Scientist: The target is an ArsR/SmtB family transcription factor from Clostridium algidicarnis: MNFIDKLINYFKLLSDETRLRIMVLLFHNEFCVCQICGITGISQPNVSKHLARLRDMGLVKDERKEQYTFYSLNIKDKLFENILEDIVTSVNDYPTLKSDKEKSKAAAKYIELTSMH

The starting minibinder is: GVKEIFDYYQSEYKGPNYVFQEAVEYFIDNGIDLREVVDYLIEYFGLYEDDDEDESPEEALFRTLDMLLGKEGFDRFMKNLQ

Every structure and every effect on binding here comes from computation, not experiment.

The first candidate is L41F, in the binder's third helix, where Leu41 has no steady contact with the target. Would it be expected to raise or lower binding?

Colleague: Raise it, most likely, so L41F enters the working design. Phe41 makes no steady contact either, so the contacts don't explain the gain.

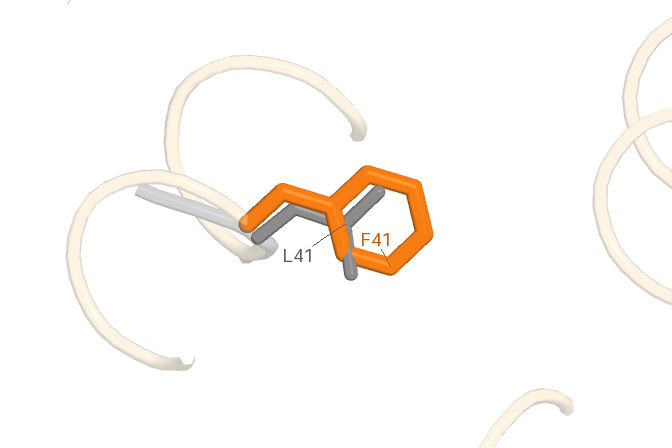
L41F, with the old side chain gray and the new one orange; target residues, blue in close-ups, are too distant to appear here. Throughout, dashed lines are the polar contacts of just the one model drawn; the discussion ignores those that don't recur across predictions.

Scientist: In the same helix, binder Phe45 rests against target Pro45 and has a backbone hydrogen bond to target Lys49. Does F45V weaken or strengthen the grip?

Colleague: It weakens the predicted grip greatly, and Phe45 stays. The candidate cannot be placed reliably on the target. Valine is smaller and less suited to helices, so it may lose the packing and disturb the backbone.

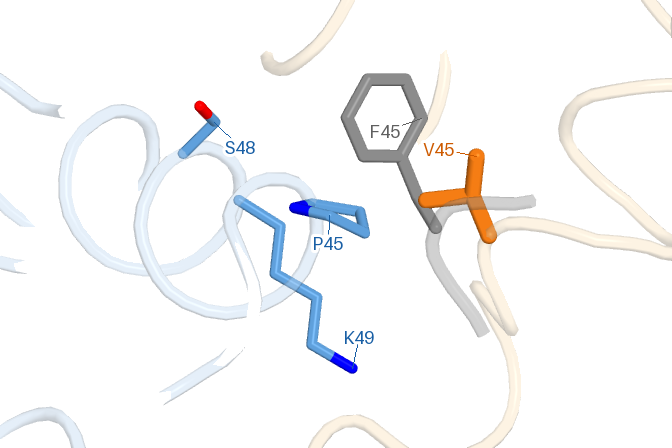
F45V laid onto the earlier pose, with target Pro45, Ser48 and Lys49.

Scientist: Its binder neighbour Tyr44 also leans on target Pro45. Does Y44I tighten or loosen the modelled complex?

Colleague: It loosens it severely in the model, leaving no dependable binding position. Tyr44 stays. Aromatic rings stack well against proline, which branched isoleucine probably cannot imitate.

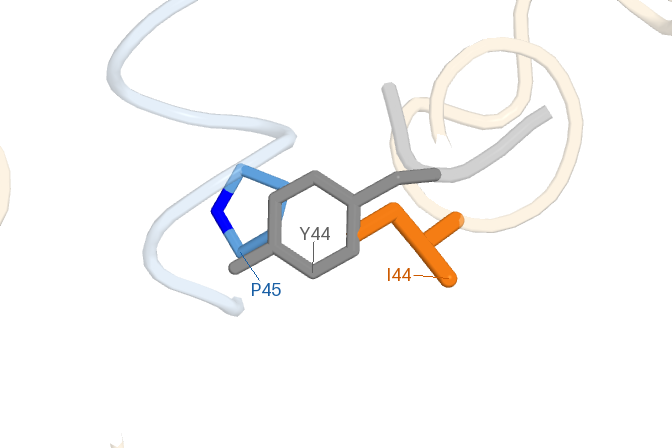
Y44I beside target Pro45.

Scientist: Gln21, in the binder's second helix, only grazes target Arg64. What would you expect from Q21K?

Colleague: Expect roughly unchanged binding, so it is not carried forward. Lys21 finds no stable partner, although binder Lys14 now meets target Met116. Position 21 seems peripheral.

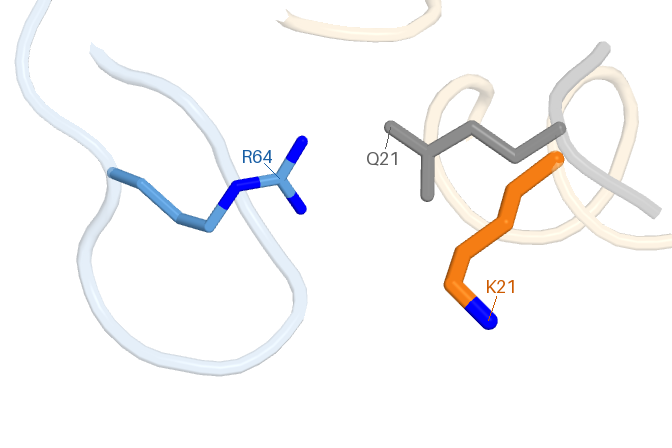
Q21K with target Arg64.

Scientist: Asp52, in a binder loop, just brushes target Arg53. Does binding rise after D52Q?

Colleague: No, predicted binding stays about flat, and Asp52 remains. Gln52 lies against Arg53 and hydrogen-bonds to it, but that may merely compensate for losing a negative charge near the arginine.

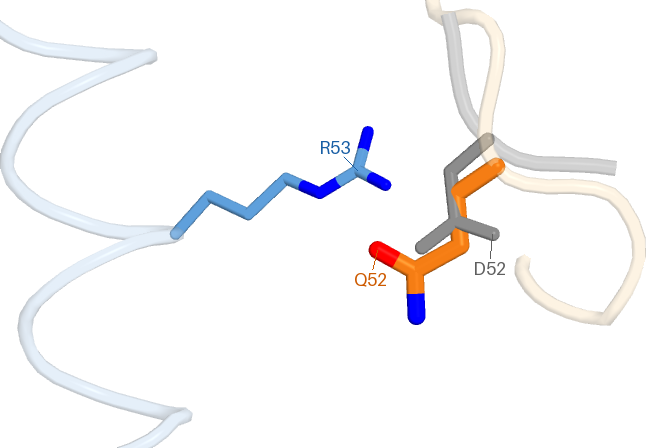
D52Q beside target Arg53.

Scientist: Arg63, in the binder's fourth helix, lies across target Ala52, Arg53 and Asp56. Tell me whether R63Q gains or loses affinity.

Colleague: It loses a great deal of predicted affinity, and Arg63 is kept. No trustworthy arrangement emerges. Shorter, neutral glutamine probably cannot span that patch or complement the target's acidic Asp56.

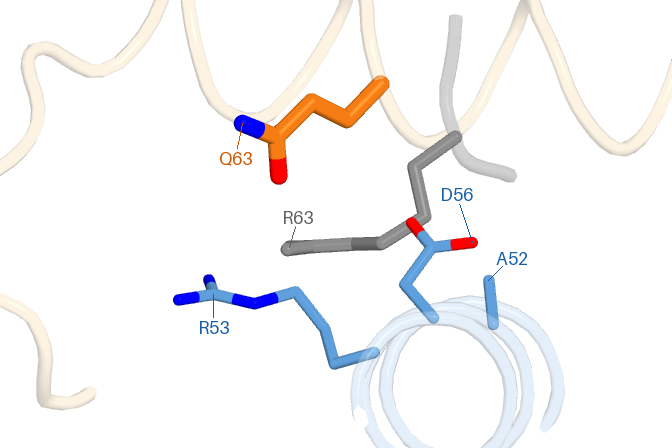
R63Q with target Ala52, Arg53 and Asp56.

Scientist: Glu12, in the binder's first helix, has no consistent target contact. Relative to the working design, should E12Q raise or lower binding?

Colleague: The prediction is that it raises it, and E12Q joins L41F. Gln12 lightly touches target His117. Around target Lys49, binder Phe45 gains packing, while binder Gly46 loses a backbone hydrogen bond and Leu47 its packing. Removing the charge may help, but these mixed shifts offer no clear cause.

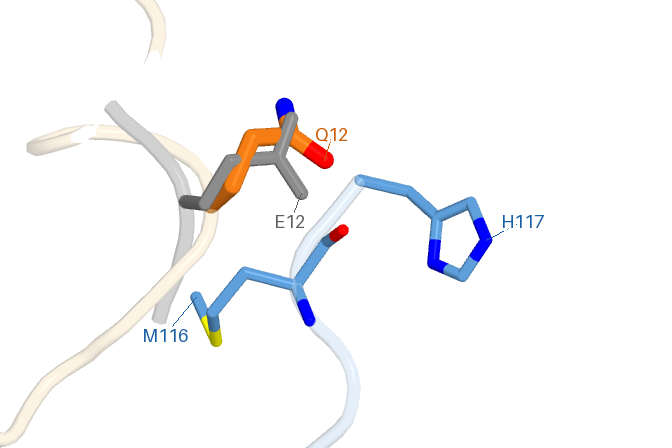
E12Q with target Met116 and His117.

Scientist: Back at binder Tyr44, against target Pro45, does Y44M weaken or strengthen the grip?

Colleague: It weakens the computed grip sharply, so tyrosine stays. Met44 still touches Pro45, and binder Leu68 gains contact with target Ser48, but binder Asn17 loses its hydrogen bond to target Thr69. Together with isoleucine, this suggests that hydrophobicity alone cannot replace tyrosine's ring and hydroxyl.

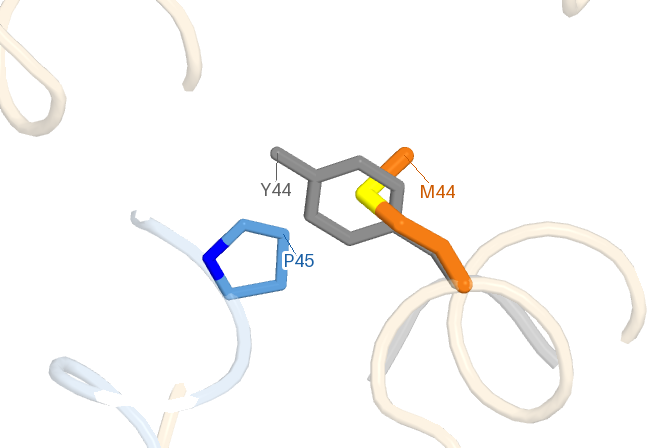
Y44M beside target Pro45.

Scientist: R63A trims the binder side chain that covers target Ala52, Arg53 and Asp56. Does it tighten or loosen the complex?

Colleague: The modelled complex loosens drastically, and the substitution is dropped. The binder has no reliable placement, presumably because a methyl group supplies neither arginine's reach nor its charge.

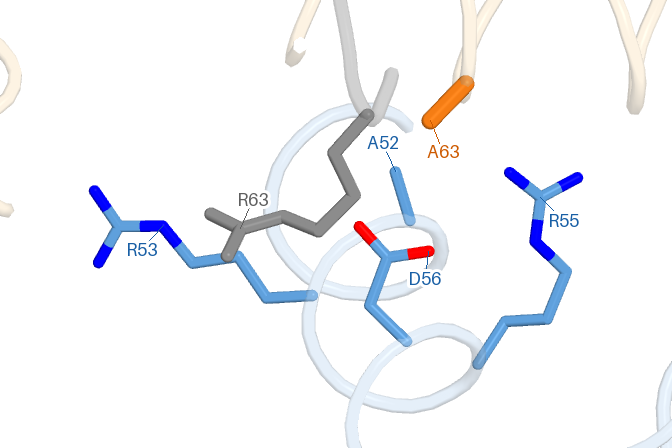
R63A with target Ala52, Arg53, Arg55 and Asp56.

Scientist: Pro16, in the binder's second helix, nestles against target Val33 and Gln44. What would you expect from P16Q?

Colleague: Expect about the same binding, with Pro16 retained. Gln16 contacts target Gln67 and Tyr68 instead. Binder Gly46 and Leu47 regain their contacts with target Lys49, while binder Asp66 loses its salt bridge to target Arg55. The gains and losses plausibly cancel.

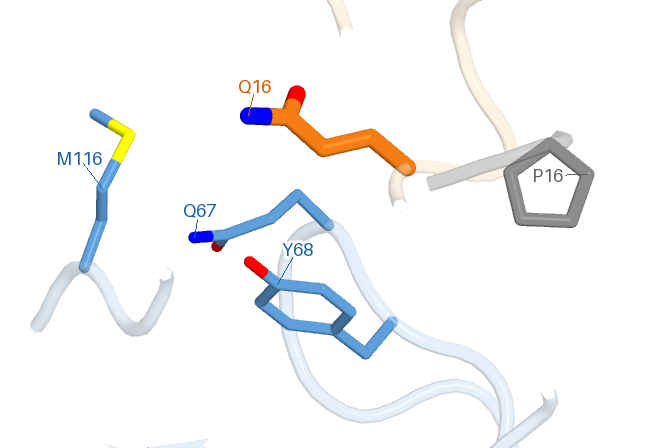
P16Q, with the old binder laid onto the new pose, near target Gln67, Tyr68 and Met116.

Scientist: R63K puts lysine where binder Arg63 meets target Ala52, Arg53 and Asp56. Does binding rise?

Colleague: No, it is predicted to fall, though less than with glutamine or alanine. Arg63 stays. Lys63 forms a salt bridge with Asp56 but no longer covers Ala52 or Arg53. At target Lys49, binder Gly46 and Leu47 regain contacts, while Phe45's packing and Asp50's salt bridge go. Binder Asn17 loses its bond to target Thr69, and binder Asp51 approaches the like-charged target Asp16. Positive charge seems to supply only part of what arginine offers.

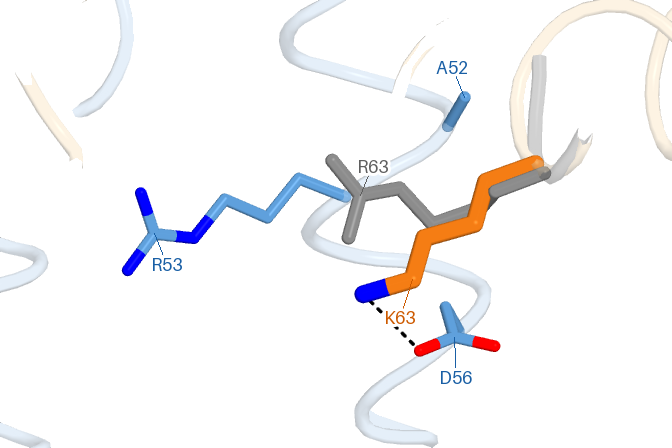
R63K with target Ala52, Arg53 and Asp56.

Scientist: Binder Phe45 now presses on target Pro45 and Lys49, keeping its backbone bond to the latter. Tell me whether F45R gains or loses affinity.

Colleague: It loses heavily in predicted affinity and is set aside. No convincing complex forms in the model. Arginine probably sacrifices aromatic packing while bringing positive charge close to target Lys49.

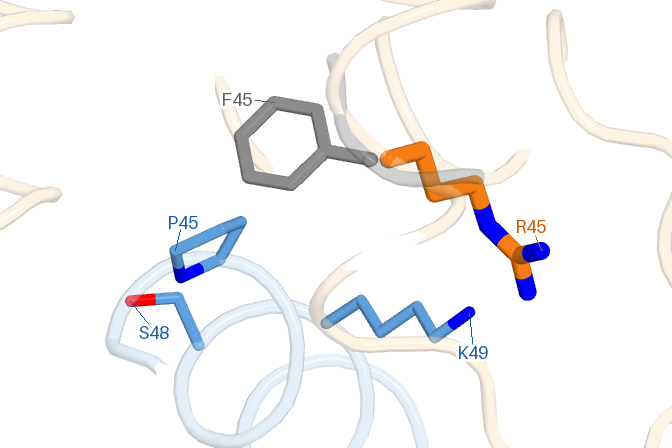
F45R laid onto the earlier pose, with target Pro45, Ser48 and Lys49.

Scientist: Binder Leu47, in a loop, now only skims target Lys49. Would L47I be expected to raise or lower binding?

Colleague: Lower it, most likely, so leucine stays. Ile47 touches Lys49 just as lightly, while binder Gly46 gains a backbone hydrogen bond and Asp50 gains packing with that lysine. These contacts don't account for the loss.

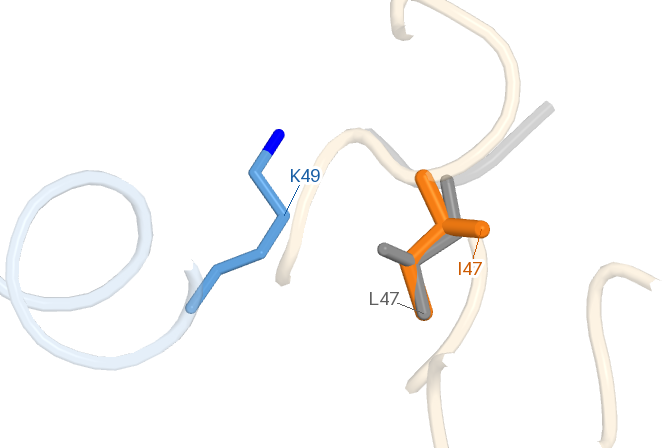
L47I near target Lys49.

Scientist: Gly15, in a binder loop, makes glancing contact with target Gln44 and Tyr68. Does G15E weaken or strengthen the grip?

Colleague: It strengthens the predicted grip, and G15E enters the working design. Glu15 settles against target Tyr68, although binder Asn17 loses its hydrogen bond to target Thr69. The new side chain probably gives the ring a surface that glycine lacks.

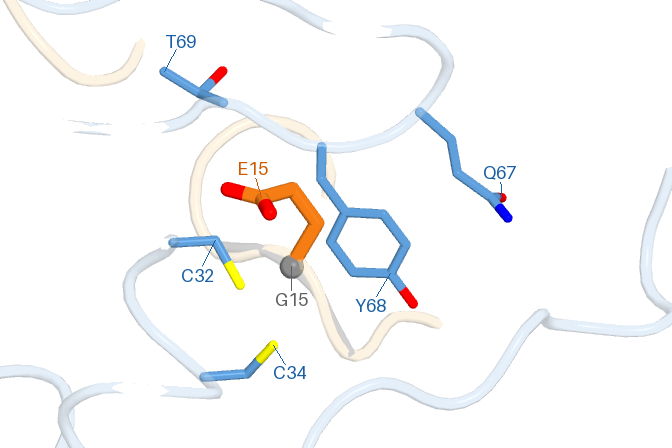
G15E with target Cys32, Cys34, Gln67, Tyr68 and Thr69.

Scientist: E15R reverses the charge of that binder glutamate lying against target Tyr68. Does it tighten or loosen the complex?

Colleague: It loosens the modelled complex greatly, so Glu15 stays. Arg15 contacts target Gln67 and Tyr68 and hydrogen-bonds to the Gln67 backbone. However, binder Tyr18 loses its packing against Gln67, and binder Arg63 comes near the positive target Arg53. The larger, oppositely charged residue may shift the binder unfavorably despite its own new contacts.

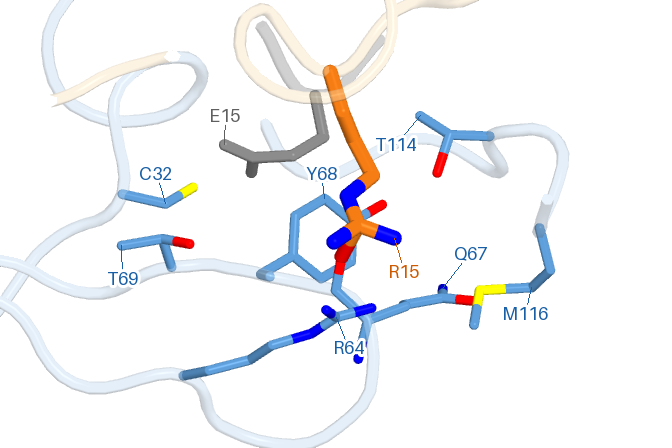
E15R among target residues including Arg64, Gln67 and Tyr68.

Scientist: What would you expect from F45K, which replaces the binder ring resting on target Pro45 and Lys49?

Colleague: Expect much weaker binding, so the working design keeps Phe45. The candidate's position on the target is uncertain. Repulsion from target Lys49 may contribute, but neutral valine also fares badly, so losing the ring is the likelier common cause.

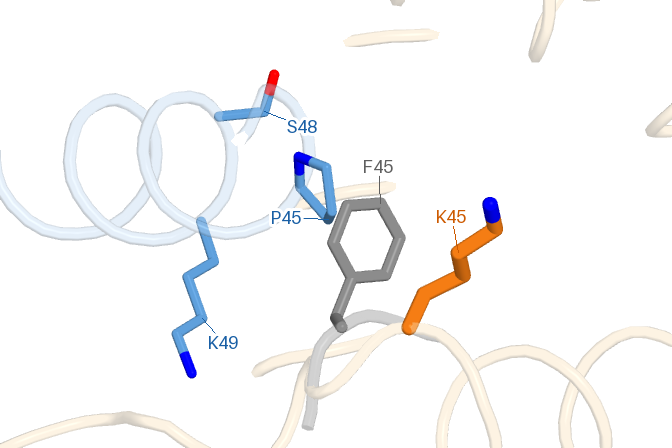
F45K laid onto the earlier pose, with target Pro45, Ser48 and Lys49.

Scientist: Which design comes out best overall?

Colleague: The one carrying L41F, E12Q and G15E, predicted to bind far better than the start and modelled with a confident interface: GVKEIFDYYQSQYKEPNYVFQEAVEYFIDNGIDLREVVDYFIEYFGLYEDDDEDESPEEALFRTLDMLLGKEGFDRFMKNLQ

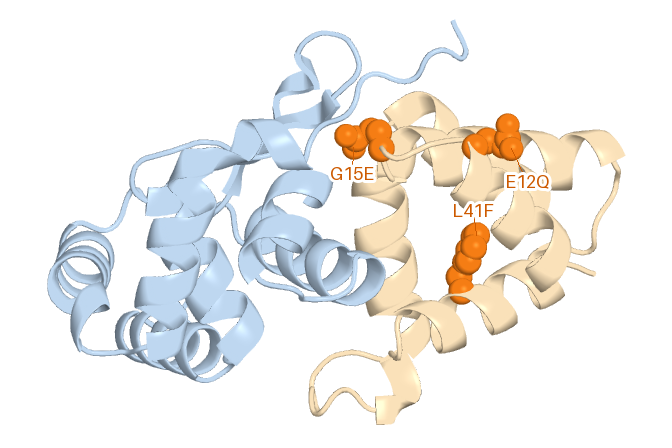
The final complex, with the target pale blue, the binder pale orange and the side chains from E12Q, G15E and L41F as orange spheres.

Scientist: What does this target want from a binder?

Colleague: The predictions favor aromatic rings at binder positions 44 and 45, both against target Pro45. In the final model, Tyr44 also hydrogen-bonds to target Gln44, and Phe45 holds target Lys49. They also favor arginine at binder position 63, spanning target Ala52, Arg53 and Asp56. Every substitution tried at these three positions lowers predicted binding.

At binder position 15, glutamate against target Tyr68 is preferred over glycine or arginine. Binder Phe41 and Gln12 are favored too, despite little or no direct contact.

Around these, binder Met67 sits among target Ser48, Leu51, Ala52, Arg55 and Tyr71, and binder Tyr18 engages target Arg64 and Gln67. Binder Asp50, Asp52 and Asp66 pair with target Lys49, Arg53 and Arg55, respectively. Of these five binder residues, only Asp52 is varied, with little effect, so the importance of the others is inferred from structure alone.

The predictions argue against replacing the rings at 44 and 45 with aliphatic or positive side chains, shortening Arg63, or putting arginine at 15 or isoleucine at 47. They also caution against judging a substitution only by the contacts it adds.